The target was the Cys-tRNA(Pro)/Cys-tRNA(Cys) deacylase YbaK from Actinomycetes.

Target sequence: MYVDTDPRWADTAVFVEHYGRELLERSANCVVVAGRRGGETTLAACVVLSTARVDVNGVVRRQLGARKASFASMDTATGETGMEYGGITPLGLPADWPLLVDPAVVDLPYVLVGSGRRRGKLLVPGKAFAELPGAVVLKGLGVA

Starting minibinder: MEFFLIAQDPEDPDKIEVIKFKVPPKNYKKMIELAEKVIVSKTKKEFEKRKKEMEEYLKKVNQ

The two are predicted to dock like this:
Amino acid sequence: MYVDTDPRWADTAVFVEHYGRELLERSANCVVVAGRRGGETTLAACVVLSTARVDVNGVVRRQLGARKASFASMDTATGETGMEYGGITPLGLPADWPLLVDPAVVDLPYVLVGSGRRRGKLLVPGKAFAELPGAVVLKGLGVA
Amino acid sequence: MEFFLIAQDPEDPDKIEVIKFKVPPKNYKKMIELAEKVIVSKTKKEFEKRKKEMEEYLKKVNQ
């Protein structure tokens, strides 16, 4: 049980209880993709709503300038990020990784996203995803 | 802009702990590293210590 007399914690608990019922509809996945061209592989992160899928061989492939694009394997995604599968977060990824963000994520007041670990989540204003270092907001990144 | 870390209580899997904070974009990587230490804590004492360390860092970088 939360036993903190700090008023900020009390307000936080009320906030989280309110949004908890809507969190399924306001969750985002951070998906690692690999683009290949000329024997080179580029790893990138894509942030889309959990209800959407990433347009890997359309929008992502073109954005990366790749001949082929695919989802990274579980081993690649976890090994290259140092994060748990299912907990990958766009916050704190290597600065040289392309970071692609769907407008639908940016447009939400708050988004539930991974923390790097499955035992924790972050609730982040949608606008913050547009401020991620190196972020590119791409129309059509997430498709229904 | 306020962020919330939502972590499982280390001694009661049916409880969550919520930590509200602000963080500049340039400090996201360090914030994630500190949050990871909080999340993986095995005791309430360890959790509270790491929570304080994260909060002290964030207070410093938000000055």

All structures and binding effects described here were predicted by computation, not measured.

The first mutant was I16V/V18I, in the binder's second strand. I16 had grazed target V16, and V18 had rested against target T12 and V16. By the model, the mutant was less likely to bind than the starting design, which remained the running best. I18 added target F15, while the shortened residue 16 made no steady contact. These small shifts did not clearly explain the decline.

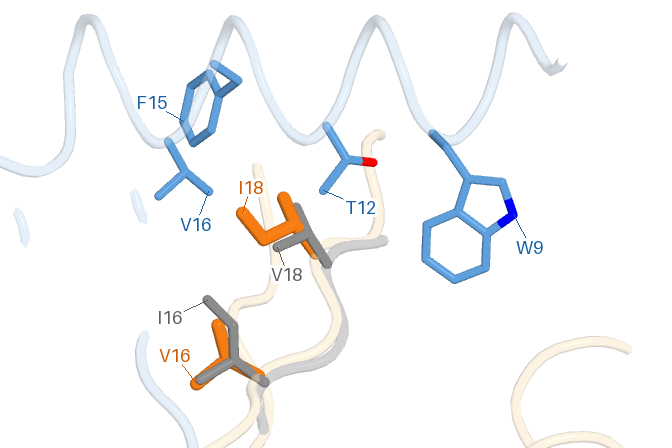
V18I and I16V near target W9, T12, F15 and V16, with old side chains in gray, new ones in orange and target residues in blue. Dashes in these pictures mark polar contacts in a single prediction; some don't hold up in repeat predictions, and the text doesn't count them.

M1K/I32F changed the binder's N-terminal residue, which lay against target P125 and A128, and a first-helix residue that touched target T89 and L91. Predicted binding became far less likely, and the binder could not be placed with confidence. A charge beside a nonpolar patch or a ring too bulky for the helix face could have been responsible.

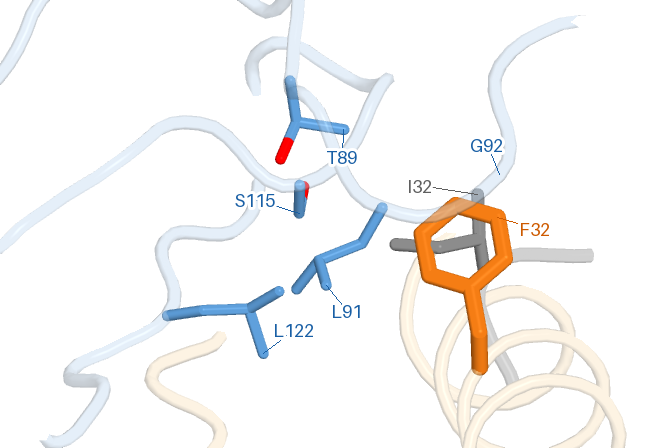
I32F with target T89, L91, G92 and L122.

In K15E/E36Q, the binder's loop residue K15 had no steady partner, whereas E36 in the first helix formed a salt bridge with target R117. The model rated this mutant less likely to bind. Q36 stayed against R117 and hydrogen-bonded to the target S115 backbone, and E15 brushed target M1. Losing the salt bridge, along with hydrogen bonds elsewhere to target Y110 and R119, may have outweighed the gains.

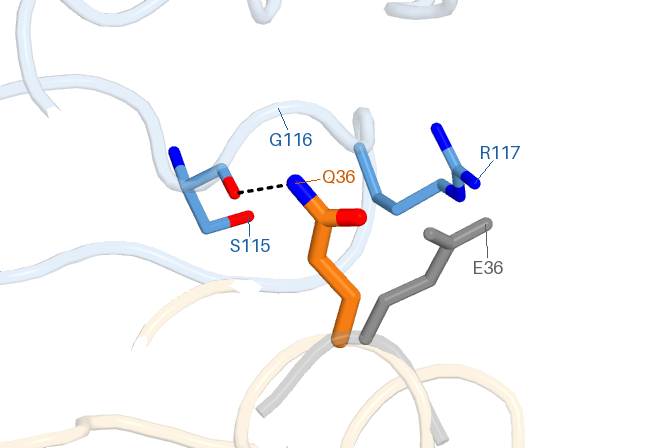
E36Q beside target S115, G116 and R117.

Next came L5I/Y28H. Binder L5, in the first strand, sat against target L122, and Y28, in the first helix, against target L91 and L132. The pair was much less likely to bind in the prediction, and no reliable complex emerged. The target's leucines may have been poorly matched by a β-branched isoleucine, a smaller and more polar histidine, or both.

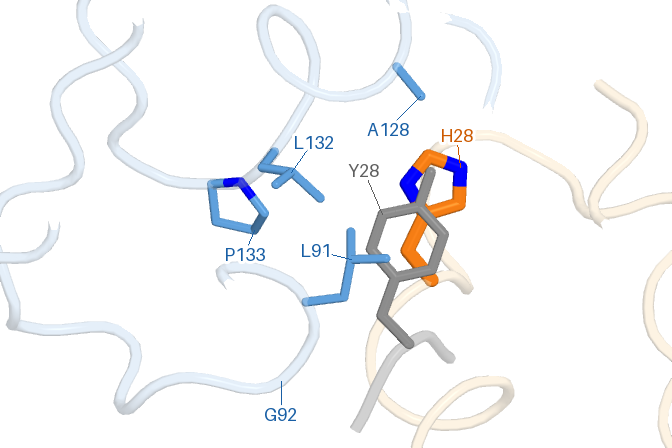
Y28H near target L91, L132 and P133.

M1Y/F3Y put tyrosines at two binder positions that touched target P125 and A128, with F3 also reaching target V124. This design came out less likely to bind, by the model. Y1 extended to target K127 and hydrogen-bonded to E131, and Y3 kept the old partners, but binder K29 left target G92. A hydroxyl at position 3 may have been costly in nonpolar surroundings.

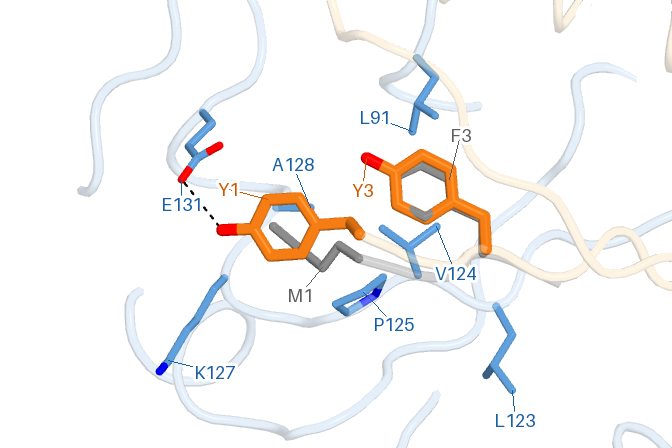
F3Y and M1Y with target V124, P125, K127, A128 and E131.

Both mutations of E36M/I39V fell in the binder's first helix, where E36 paired with target R117 and I39 lay across target R117, R119 and G120. The model found the mutant more likely to bind, and it became the running best. M36 lay along target G116 and R117, while V39 kept the isoleucine's partners and added a backbone hydrogen bond to R119. Methionine against the arginine's aliphatic stem may have made up for the salt bridge, or the smaller valine may have let the helix settle.

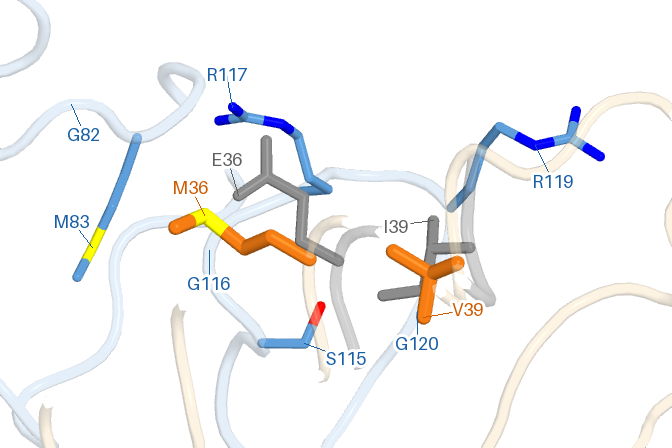
I39V and E36M against target G116, R117, R119 and G120.

E2I/F4Y/K29R was built on that design. Binder E2 had a backbone hydrogen bond to target Y110, F4 touched target Y110 and L123 while pairing with the L123 backbone, and K29 met target G92. Binding was computed to be far less likely. Those contacts all survived, and R29 added hydrogen bonds to the target backbone at G92 and L93. Binder Q8 lost a hydrogen bond to target R119, but the contacts hardly explained so large a drop.

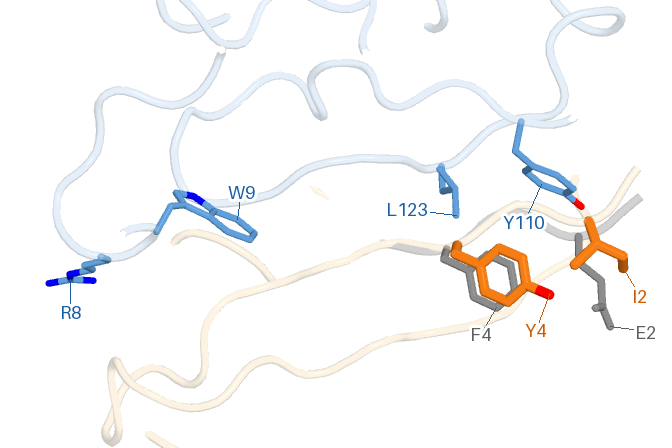
F4Y and E2I near target W9, Y110 and L123.

F4W/A7V/V39P altered three binder residues: F4, against target Y110 and L123; A7, lightly touching target R119 and G120; and V39, against target R117, R119 and G120. By the model, this mutant was far less likely to bind than the running best, and its placement was uncertain. Proline, which lacks an amide hydrogen, could have disturbed the helix, or the larger side chains could have crowded the first strand.

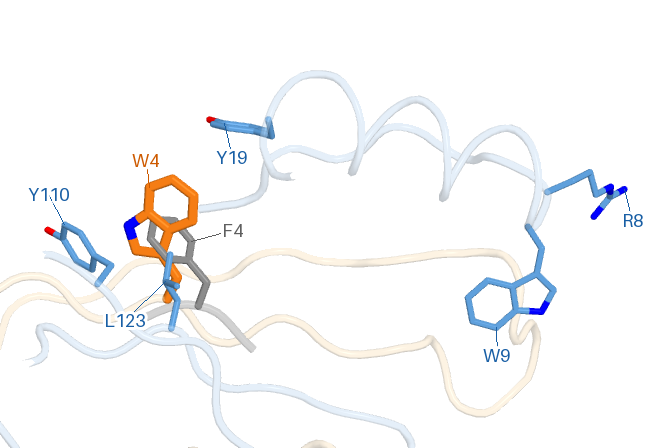
F4W among target W9, Y19, Y110 and L123.

In F3L/V40D/E55M, the binder's F3 had covered target V124, P125 and A128, V40 at the end of the first helix had touched target R117, and E55 in the second helix had no steady partner. The combination was predicted to be more likely to bind and was carried forward as the running best. D40 formed a salt bridge with R117, L3 kept only V124, and M55 still made no lasting contact. Giving the arginine an acidic partner again was a plausible reason, although no mutation was tested alone.

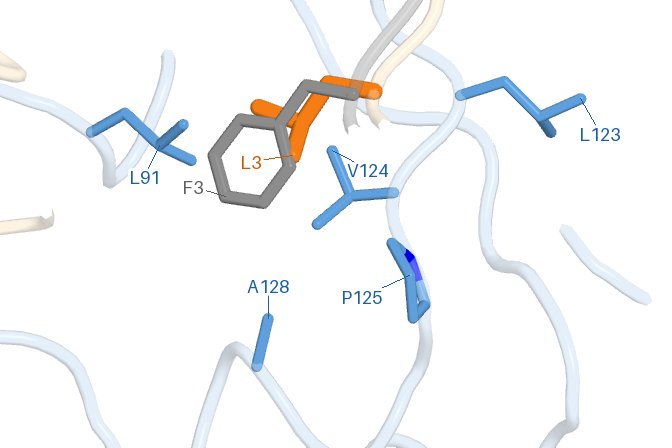
F3L beside target V124, P125 and A128.

K15R/P25G changed two binder loop residues, of which K15 now rested on target M1 and P25 had no steady contact. The result was a design less likely to bind, according to the model. Neither new residue engaged the target, and contacts with target K127 and G92 disappeared elsewhere. The lost packing may have mattered, as may a loop loosened by glycine.

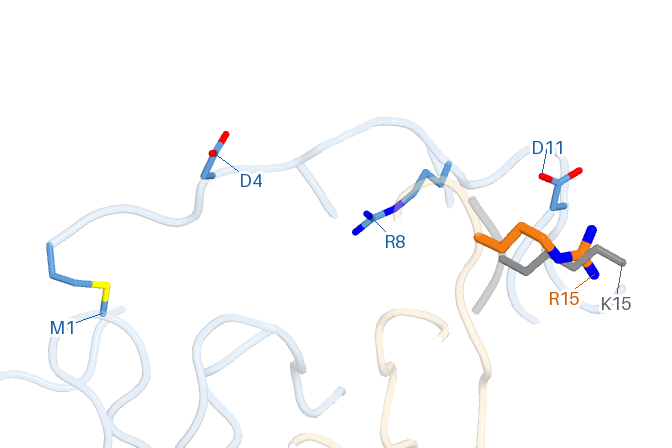
K15R near target M1, D4, R8 and D11.

I16F/V18N involved the binder's second strand, where both old residues touched target V16 and V18 also touched target T12. The model judged the mutant about as likely to bind as the running best, which was kept. Both positions changed partner to target W9, with N18 resting on it and F16 only grazing it. This suggested that the original contacts were replaceable.

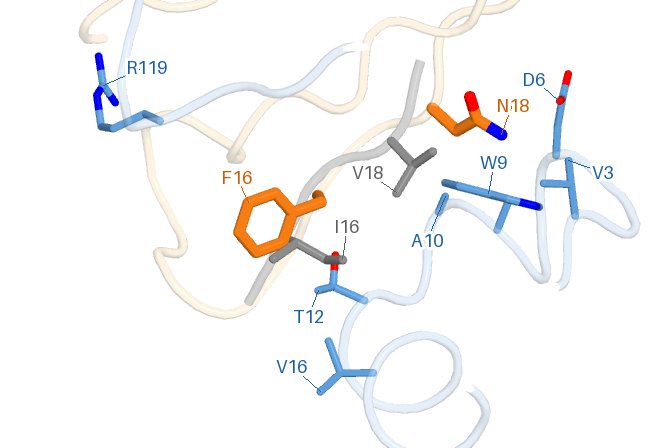
V18N and I16F with target W9, T12 and V16.

Before E2M/L5E/D40Q, binder E2 skimmed target Y110 and P125, L5 lay on target L122, and D40 held the salt bridge to target R117. The mutations left the design far less likely to bind in the model, with no dependable bound arrangement. A carboxylate facing leucine and the removal of the arginine's counter-charge were both plausible causes.

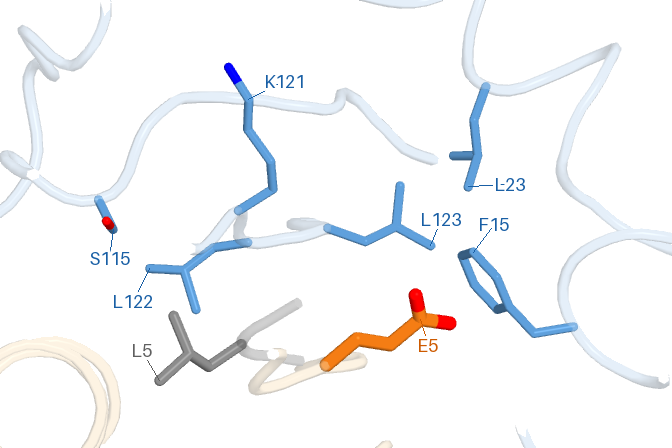
L5E near target K121, L122 and L123.

I6W/K15F/M36D followed. Binder I6 paired with target K121 backbone to backbone, K15 touched target M1, and M36 lay along target G116 and R117. The computed likelihood of binding fell sharply, and the model settled on no clear interface. Tryptophan may have obstructed the strand pairing, or the short aspartate, a poor helix former, may have failed to replace the methionine's packing.

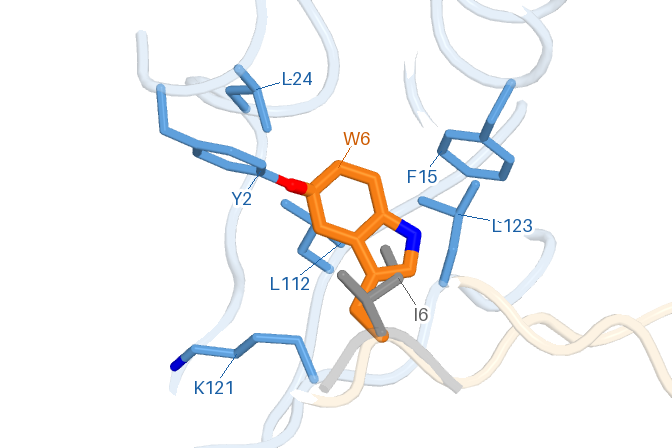
I6W among target F15, L112, K121 and L123.

A7V/S41L enlarged two small binder residues, A7 in the first strand and S41 in the loop after the first helix. Both had brushed target R119, and A7 also G120. The model made this mutant much less likely to bind. V7 still touched only lightly, and L41 gained a backbone hydrogen bond to R119, so the contacts left the drop unexplained.

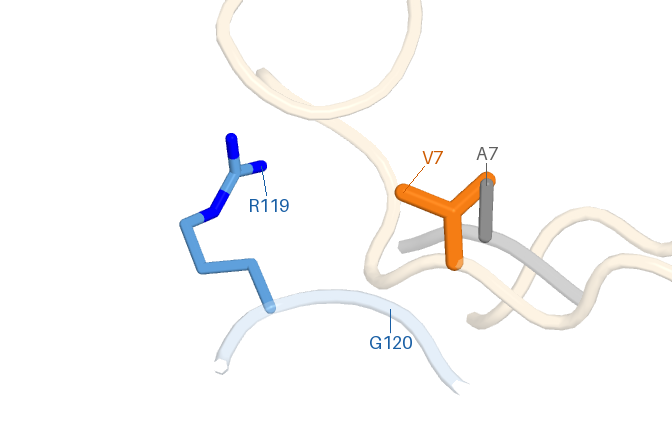
A7V beside target R119 and G120.

In D12T/S41L/E48Q, binder D12 had no steady partner, S41 just reached target R119, and E48 in the second helix hydrogen-bonded to target Y2. Binding was far less likely, by the model. Q48 lost that bond, T12 remained without a partner, L41 only grazed R119, and binder D40 came close to the like-charged target E84. The lost bond or the repulsion could have contributed, and S41L, shared with the previous mutant, may have distorted its loop.

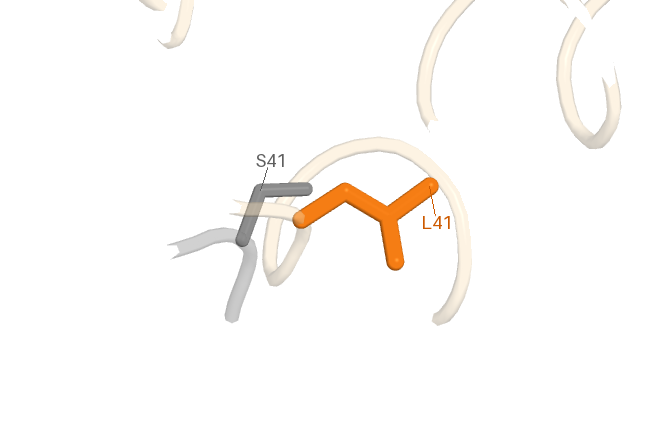
S41L, with no target residue close enough to be drawn.

L3Y/F4W/S41Q replaced binder L3, which touched target V124, F4, which sat against target Y110 and L123, and S41, at the edge of target R119. The prediction was that it was far less likely to bind, and no trustworthy complex was obtained. Larger aromatic rings may have crowded the paired strand, though the loop mutation could not be excluded.

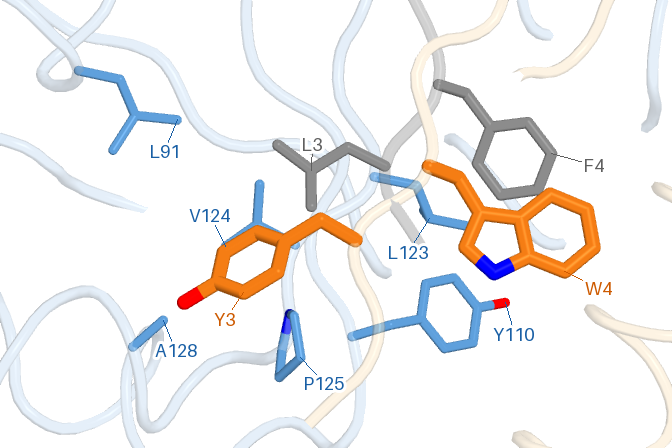
F4W and L3Y with target Y110, L123, V124 and P125.

The best design overall carried F3L/E36M/I39V/V40D/E55M. By the model, it was far more likely to bind than the starting design, and its interface was predicted with confidence.

Final sequence: MELFLIAQDPEDPDKIEVIKFKVPPKNYKKMIELAMKVVDSKTKKEFEKRKKEMMEYLKKVNQ

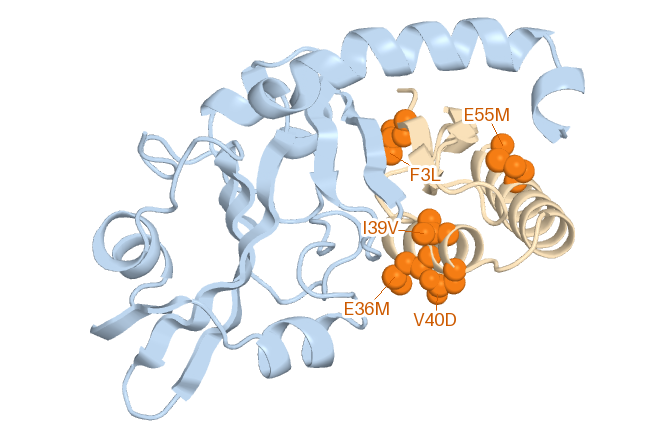
The final complex, with the target in pale blue, the binder in pale orange and side chains that differ from the start as orange spheres.

Against this target, the predictions favored a binder strand that paired through the backbones of F4, I6 and Q8 with target L123, K121 and R119. Largely nonpolar side chains surrounded that pairing: binder M1 on target P125 and A128, L3 on V124, F4 on Y110 and L123, L5 on L122, and Y28 and I32 around L91. At the target loop bearing R117, the favored binder offered a flexible hydrophobic residue at 36, a compact one at 39 and an acid at 40 to pair with the arginine. Binder E48 added a hydrogen bond to target Y2, while positions 16 and 18 tolerated one pair of substitutions but not another.

The predictions disfavored binders with tyrosine at 3, tyrosine or tryptophan at 4, isoleucine or glutamate at 5, histidine at 28, proline at 39, or larger side chains at 6, 7, 32 and 41. Each of these came with other mutations, so its individual cost remained an inference. Added hydrogen bonds did not reliably raise predicted binding, and the favored designs kept the strand pairing and its hydrophobic surroundings intact while changing the fit around target R117.